# A minibinder on the helical face of an ApeA N-terminal domain

The surface this binder covers is a mostly helical patch on an ApeA N-terminal domain-containing protein from Gammaproteobacteria. It combines a stretch of exposed hydrophobic side chains with a more polar neighbouring helix and loop. The binder, 94 residues long, meets it with its first helix and several strands. Every structure and binding outcome here is a computed prediction, and none has been measured.

Target sequence: MTPTEVSEWSKFCKLESSYGFASFGFHPSATHGDAYRFGARYSLTADLSTVAINGRTQNTSDGYAQLMKTVMAWGVVESYFSLHNIKIGHPIQRNLHLVPHYDVVKLTSLKSKLNNQQCFKFFTELKLHVNSSHQLAISDYLANPLGSYDVSYLFSAIRHVFAHGILTPHTGKVVPKVTVRICKVLIEFFLDIVSDEFGKKVRLHSNYASI

Starting binder: GDSYVVTVRWKMNDDPEQEVVVEFDDAILADTLFTNLIRAGQVTAADAKKSDTFNFDVTLVRNLASGRRTRSRFTLEEAGGKIVSQKRYPDEDI

In silico complex, binder last:
Amino acid sequence: MTPTEVSEWSKFCKLESSYGFASFGFHPSATHGDAYRFGARYSLTADLSTVAINGRTQNTSDGYAQLMKTVMAWGVVESYFSLHNIKIGHPIQRNLHLVPHYDVVKLTSLKSKLNNQQCFKFFTELKLHVNSSHQLAISDYLANPLGSYDVSYLFSAIRHVFAHGILTPHTGKVVPKVTVRICKVLIEFFLDIVSDEFGKKVRLHSNYASI
Amino acid sequence: GDSYVVTVRWKMNDDPEQEVVVEFDDAILADTLFTNLIRAGQVTAADAKKSDTFNFDVTLVRNLASGRRTRSRFTLEEAGGKIVSQKRYPDEDI
């Protein structure tokens, strides 16, 4: 079984070896090392499936695995945008640089998958532990789960609260399978965005077709 | 087909004014960006220090296939660590 690779990774490596990292037109402050770290982090995150935790059921362990994977996946998103010298933790920059890359069909599907009572229970509890900008976004989600809120705040809220040791797979009194489902759909959505955007950048290389 | 243009301008302190224009062919993404830029401006202003000034202006122009054009707009001004004005304008034909 081979590692999962970000879109066009093999072509990227061949083109980078032949023509140098600068030939791709990423921000001048980014290095080939930054790009290889992004690719490695994407691969590791995509391939993380389970963890073993002494004294825990498999369902609870799977819940923690997905919470850990959420932290890793947000890091992959940040790593991608660092290749463009974009700090997507900044509120205006986040919206300007994520929303235009959303796929409407996938976004609509994601919102539909999060539109149920168990997800509302999870995010109602999560809201108690986040800062005001995340609270506002979660409140918008809870008020209209199919509305105009930015789903990235649901994703980064999970990352933030878990990284600070508060979040468990039973948040909001849900069972761990609910936590697993929430994390999986968000992780998939955001990893797909950065994979597709990286792949597009590689396909635009002037020597793509000949390599 | 329909087109949608979101423009955001902001100025923090003595920094040069920033302007970004984003075009969409999809109303859902344009509305998402417009709505969440309003939130981003409000958060930025709420986090401002007493020495900061912040001016923020976001518009969404809808160019419908019918020929109808509409504009949604929000502005915000922060000074002295407080929002001194903010306004969501009535949508208007242009």

Each design adds mutations to the working design, meaning the best so far, and is compared with it.

## The binder's first helix and a loop

We begin with leucine 33 to tyrosine. The binder's Leu33 lies against the target's Asn95, Leu96 and Val99. With this mutation, the working design is predicted to remain by far the better binder. The variant has no reliable placement on the target, perhaps because a rigid ring with a hydroxyl fits poorly where leucine sat.

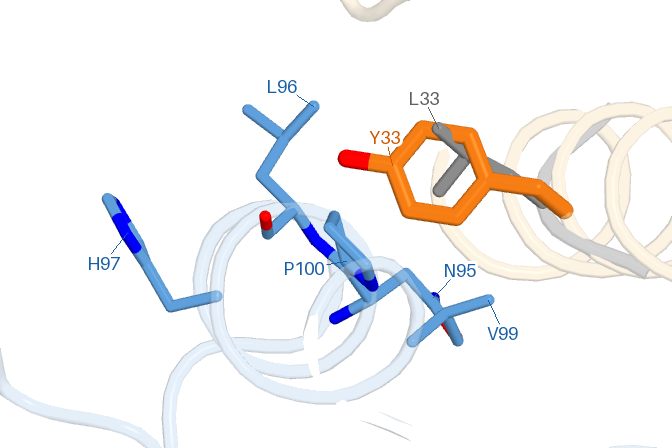
Leucine 33 to tyrosine, laid onto the earlier pose near target Asn95, Leu96 and Val99, with the old side chain gray, the new one orange and target residues blue. The close-ups each come from a single predicted structure, whose polar contacts are dashed; only those that persist from model to model count as bonds in the text.

Next is aspartate 91 to proline, at a binder loop position with no persistent target contact. The predicted outcome is essentially no change, and we keep the aspartate. Proline makes no contact either, and elsewhere the binder's Ile28 simply replaces its Leu29 against target Val104.

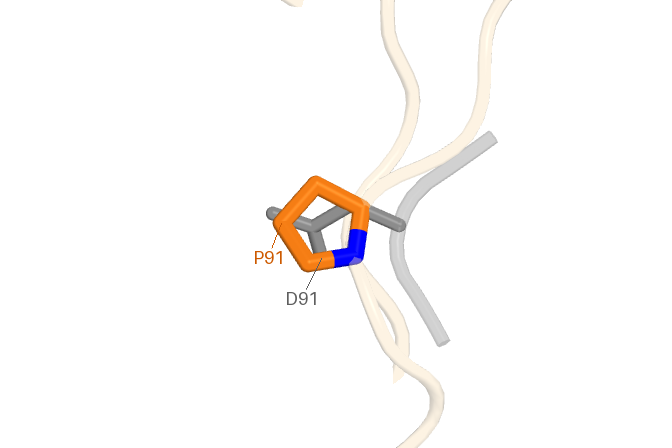
Aspartate 91 to proline, with no target residue near enough to draw.

Back on the helix, threonine 32 to valine comes with leucine 33 to methionine. The binder's Thr32 touches target Val99, which Leu33 also covers along with Asn95 and Leu96. Here we see much looser predicted binding, and the complex cannot be modelled with confidence. Both replacements are hydrophobic, so hydrophobicity alone seems insufficient, but we cannot separate their effects.

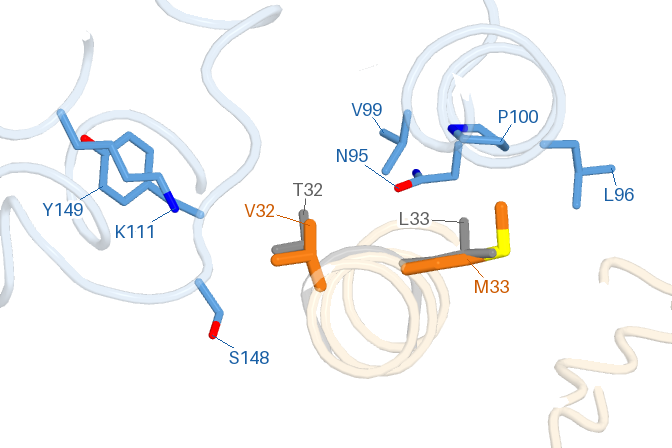
Threonine 32 to valine and leucine 33 to methionine, near target Asn95, Leu96 and Val99.

Now take asparagine 36 to glutamate. The binder's Asn36 hydrogen-bonds through its backbone to target Asn95, bonds to the backbone of Ser148 and rests against Asp150. With glutamate, the modelled binder holds the target far less firmly. It adopts a different pose, with Glu36 against target Val71 and Gly75 and close to the like-charged Glu78. A negative charge beside Asp150 plausibly disfavors the original site.

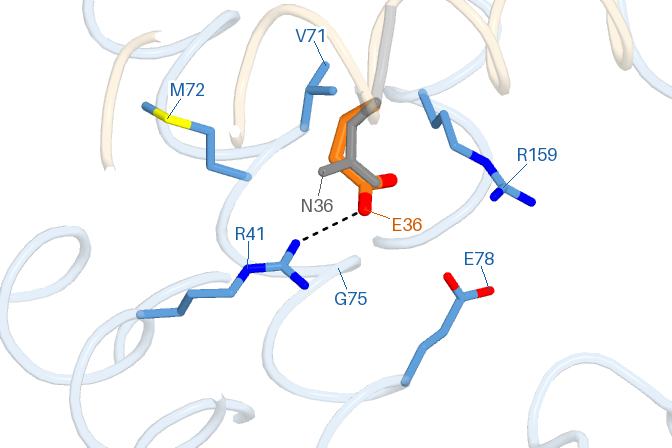
Asparagine 36 to glutamate, with the old binder laid onto the new pose near target Val71, Gly75 and Glu78.

Leucine 33 to glutamine returns us to the side chain over target Asn95, Leu96 and Val99. Compared with the working design, this binder shows a large loss of predicted affinity. Gln33 touches Asn95 and hydrogen-bonds to its backbone but leaves Leu96 and Val99. The bond apparently cannot repay the lost hydrophobic contact.

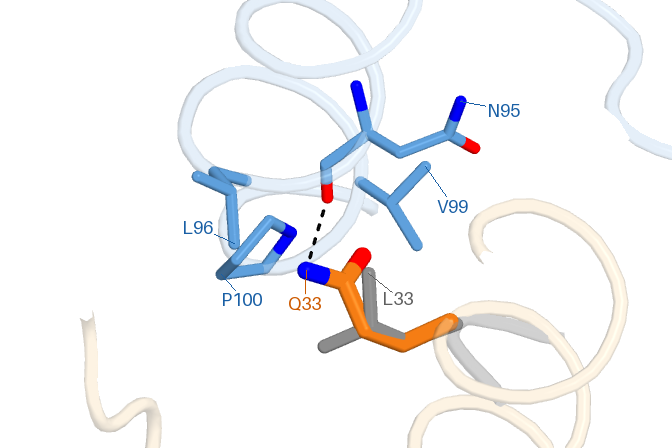
Leucine 33 to glutamine, near target Asn95, Leu96 and Val99.

Leucine 33 to phenylalanine is paired with asparagine 36 to serine, altering both the contact with target Asn95, Leu96 and Val99 and the link to Ser148 and Asp150. The pair pushes predicted binding downward. Phe33 keeps leucine's partners and adds Pro100, while Ser36 bonds to Asn95 but no longer reaches the target loop. The binder's Val8, Val22 and Thr32 also lose contact. The ring may prop the surfaces apart, though the serine could equally be responsible.

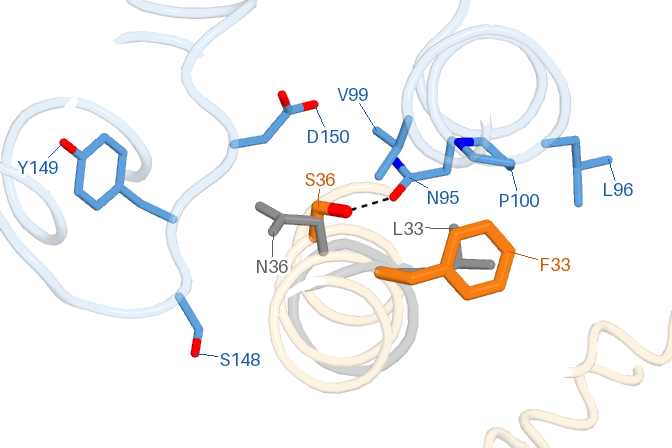
Leucine 33 to phenylalanine and asparagine 36 to serine, near target Asn95, Leu96, Pro100 and Ser148.

Asparagine 36 to histidine again changes the residue bridging target Asn95 and the loop at Ser148 and Asp150. The working design stays far ahead in predicted binding. No trustworthy pose emerges, so I can only suggest that the ring is too bulky or presents its polar atoms at unsuitable angles.

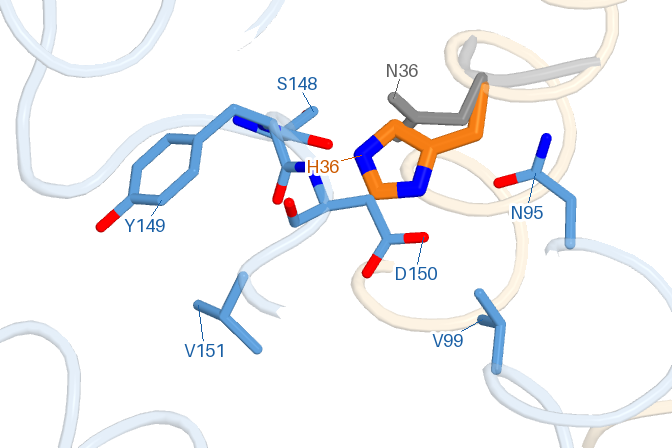
Asparagine 36 to histidine, laid onto the earlier pose near target Asn95, Ser148 and Asp150.

## The strands and the adjoining helix

Leucine 33 to isoleucine comes with phenylalanine 56 to arginine. Leu33 covers target Asn95, Leu96 and Val99, and Phe56, on the binder's third strand, touches target Ile92. The predicted outcome is a large loss, with no dependable placement. Isoleucine branches closer to the backbone and arginine brings charge to a hydrophobic contact, so either could be the cause.

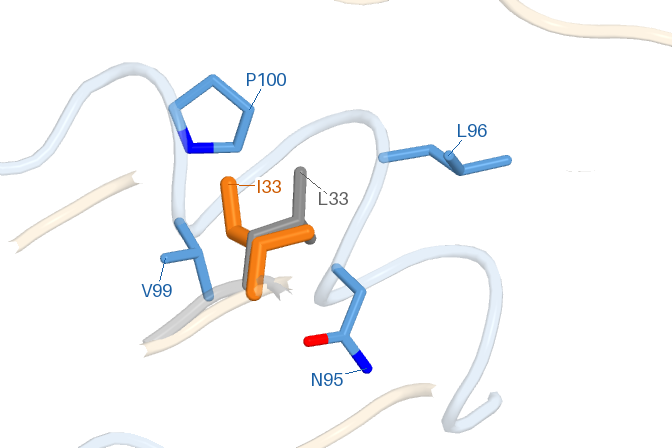
Leucine 33 to isoleucine, near target Asn95, Leu96 and Val99.

On the binder's second strand, glutamine 18 to glutamate accompanies valine 22 to arginine. Gln18 has no lasting target contact, while Val22 touches target Pro100. We see tighter predicted binding, and this becomes the working design. Arg22 keeps the Pro100 contact and adds a hydrogen bond to the backbone of target Leu96, whereas Glu18 stays out of contact. Arginine's long stem and polar tip offer the likelier explanation, but neither mutation is tested alone.

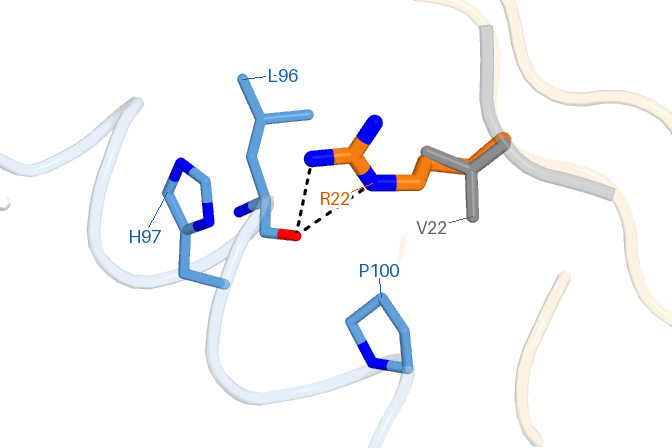
Valine 22 to arginine, near target Leu96, His97 and Pro100.

Phenylalanine 24 to glutamine is combined with asparagine 36 to glutamine. The binder's Phe24 rests on target Pro100, and Asn36 links Asn95 to the Ser148 loop. In the model, this binder holds the target much less firmly. Gln24 makes no stable contact, and Gln36 keeps only the bond to the Ser148 backbone. New hydrogen bonds appear elsewhere, but other contacts with target Pro100, Tyr102 and Val104 go. Losing the ring and lengthening the amide may both contribute.

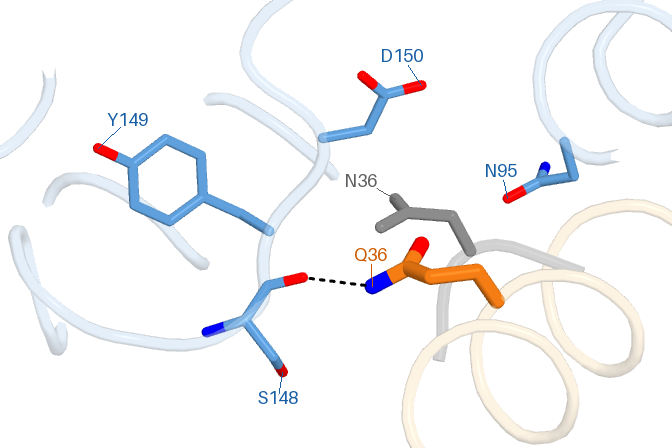
Asparagine 36 to glutamine, near target Asn95, Ser148 and Asp150.

## The polar edge around Asp140 and Ser148

Threonine 35 to histidine changes a binder helix residue that only grazes target Ser148. This binder shows a gain in predicted affinity and is carried forward. His35 settles against Ser148 and hydrogen-bonds to target Asp140, suggesting that the larger side chain spans a gap threonine leaves open. Elsewhere, binder Ile28 gains contact with target Val104, and binder Leu37 leaves Asn95.

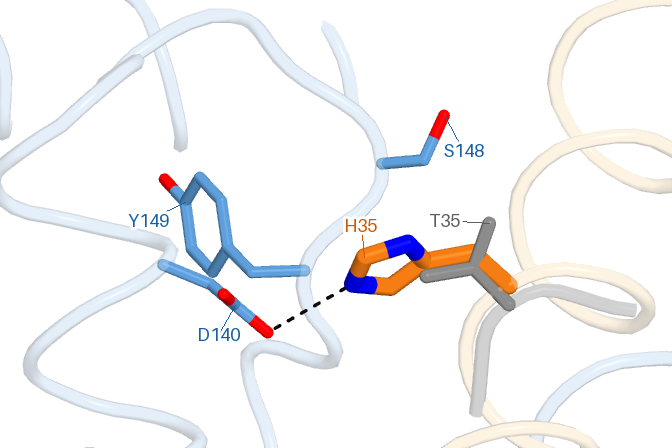
Threonine 35 to histidine, near target Asp140, Ser148 and Tyr149.

Aspartate 31 to glutamine comes with asparagine 36 to leucine. The binder's Asp31 just brushes target Ser148, while Asn36 now bonds to Asn95 and the backbones of both Ser148 and Asp150. These mutations push predicted binding sharply downward. Gln31 has no regular partner. Leu36 keeps the backbone bond to Asn95 and touches target Tyr149, but its side chain cannot hydrogen-bond to the loop. Binder Phe24, Asp26 and Ile28 also lose contact. I suspect the leucine, without being able to isolate it.

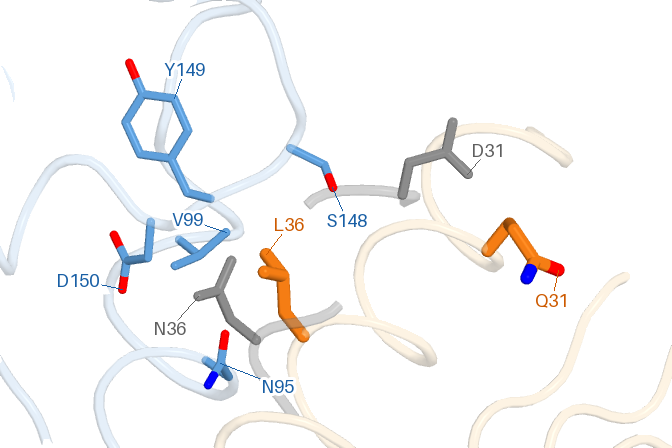
Aspartate 31 to glutamine and asparagine 36 to leucine, near target Asn95, Ser148, Tyr149 and Asp150.

Arginine 39 to asparagine replaces a binder side chain that touches target Leu136 and forms a salt bridge with Asp140. The variant is predicted to roughly match the working design, so arginine stays. Asn39 still touches Leu136 and hydrogen-bonds to Asp140, suggesting that a neutral polar partner is enough here.

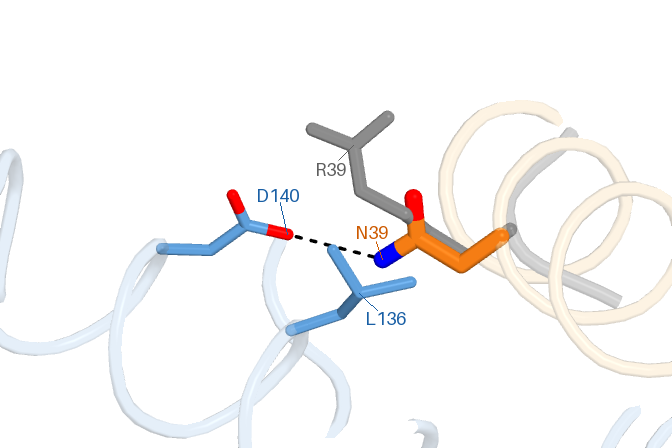
Arginine 39 to asparagine, near target Leu136 and Asp140.

Histidine 35 to tyrosine revisits the binder ring that lies against target Ser148 and bonds to Asp140. The predicted outcome is an improvement, giving a new working design. Tyr35 keeps the Ser148 contact without the Asp140 bond. Binder Asn36 trades its earlier hydrogen bonds for a side-chain bond to target Asn95, and binder Phe54 reaches target Ile92. Since both histidine and tyrosine help, a ring against Ser148 probably matters more than the bond to Asp140.

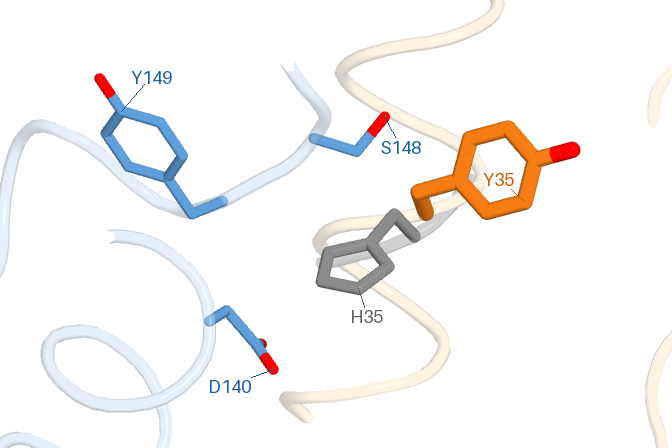
Histidine 35 to tyrosine, near target Asp140, Ser148 and Tyr149.

## Across the binder's sheet

Valine 20 to lysine alters a second-strand residue lying against target Leu96. We see looser predicted binding. Lys20 still touches Leu96, and binder Asn36 reverts toward its earlier bonding pattern, while binder Leu29 leaves target Val104. The contacts do not clearly explain the loss, although a charge may be unwelcome so close to Leu96.

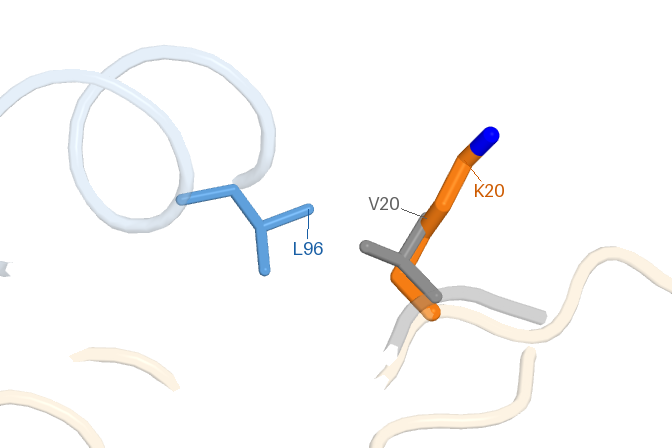
Valine 20 to lysine, beside target Leu96.

Phenylalanine 54 to tyrosine adds a hydroxyl to a third-strand ring that touches target Ile92. The modelled binder holds the target about as firmly, and phenylalanine stays. Tyr54 only skims Ile92, so this contact probably contributes little.

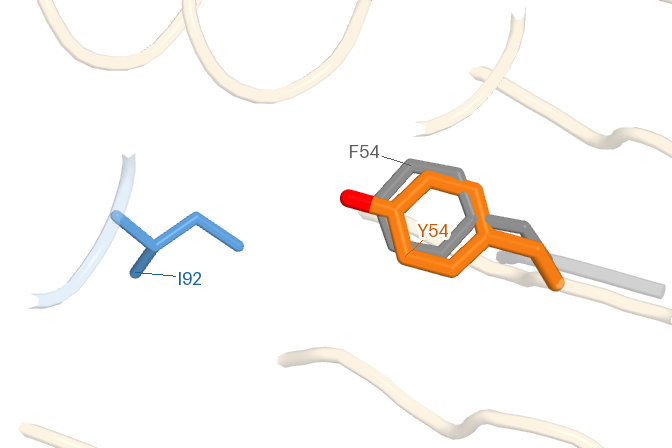
Phenylalanine 54 to tyrosine, beside target Ile92.

Threonine 75 to valine falls on the binder's fourth strand, where threonine has no consistent target contact. This binder shows no real change in predicted affinity, and the mutation is not kept. Valine is similar in shape and likewise stays clear of the target.

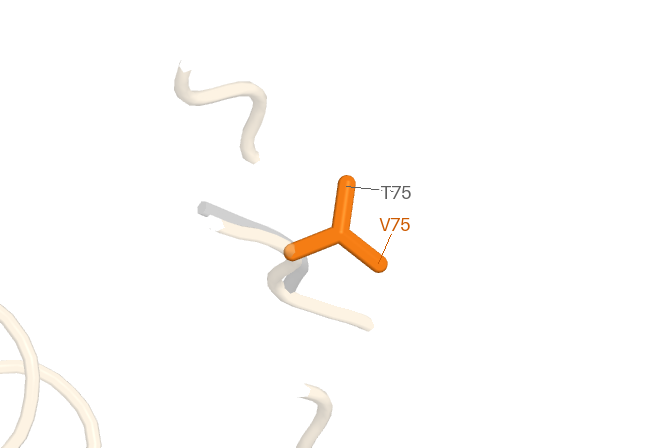
Threonine 75 to valine, with no target residue near enough to draw.

## What the target asks of a binder

The best design carries glutamine 18 to glutamate, valine 22 to arginine and threonine 35 to tyrosine, the last by way of histidine. It is predicted to bind far better than the starting design, with a confidently modelled interface.

Final binder: GDSYVVTVRWKMNDDPEEEVVREFDDAILADTLFYNLIRAGQVTAADAKKSDTFNFDVTLVRNLASGRRTRSRFTLEEAGGKIVSQKRYPDEDI

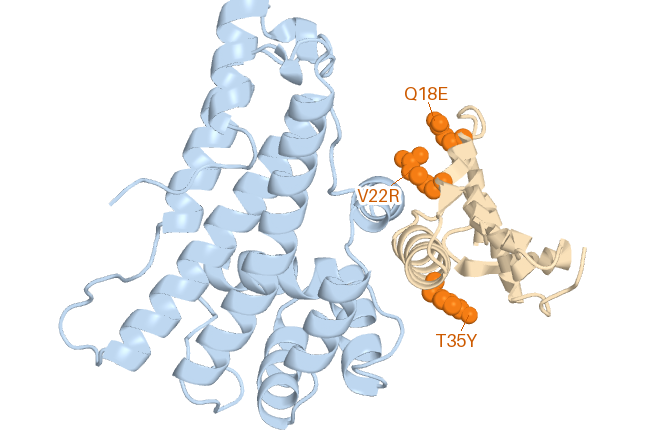
The whole final complex, with the target pale blue, the binder pale orange and side chains that differ from the start as orange spheres.

The predictions favor hydrophobic cover over the target's Ile92, Leu96, Val99 and Pro100, supplied by binder residues including Trp10, Val20, Phe24, Leu33, Leu37 and Phe56. They most consistently favor leucine at binder position 33 and asparagine at 36, the latter a compact, neutral amide between target Asn95 and Asp150. Every design replacing either fares worse in the models, although several carry a second mutation.

The predicted gains lie beside these anchors. An aromatic ring at binder position 35, preferably tyrosine, suits target Ser148. Arginine at 22, tested only together with Glu18, lies along target Pro100 and reaches the Leu96 backbone. At binder position 39, either arginine or asparagine serves target Asp140.

The predictions argue against tyrosine or glutamine at binder position 33, glutamate or histidine at 36, and lysine at 20. They favor preserving the close fit over the target's hydrophobic helix and extending contact at its edges.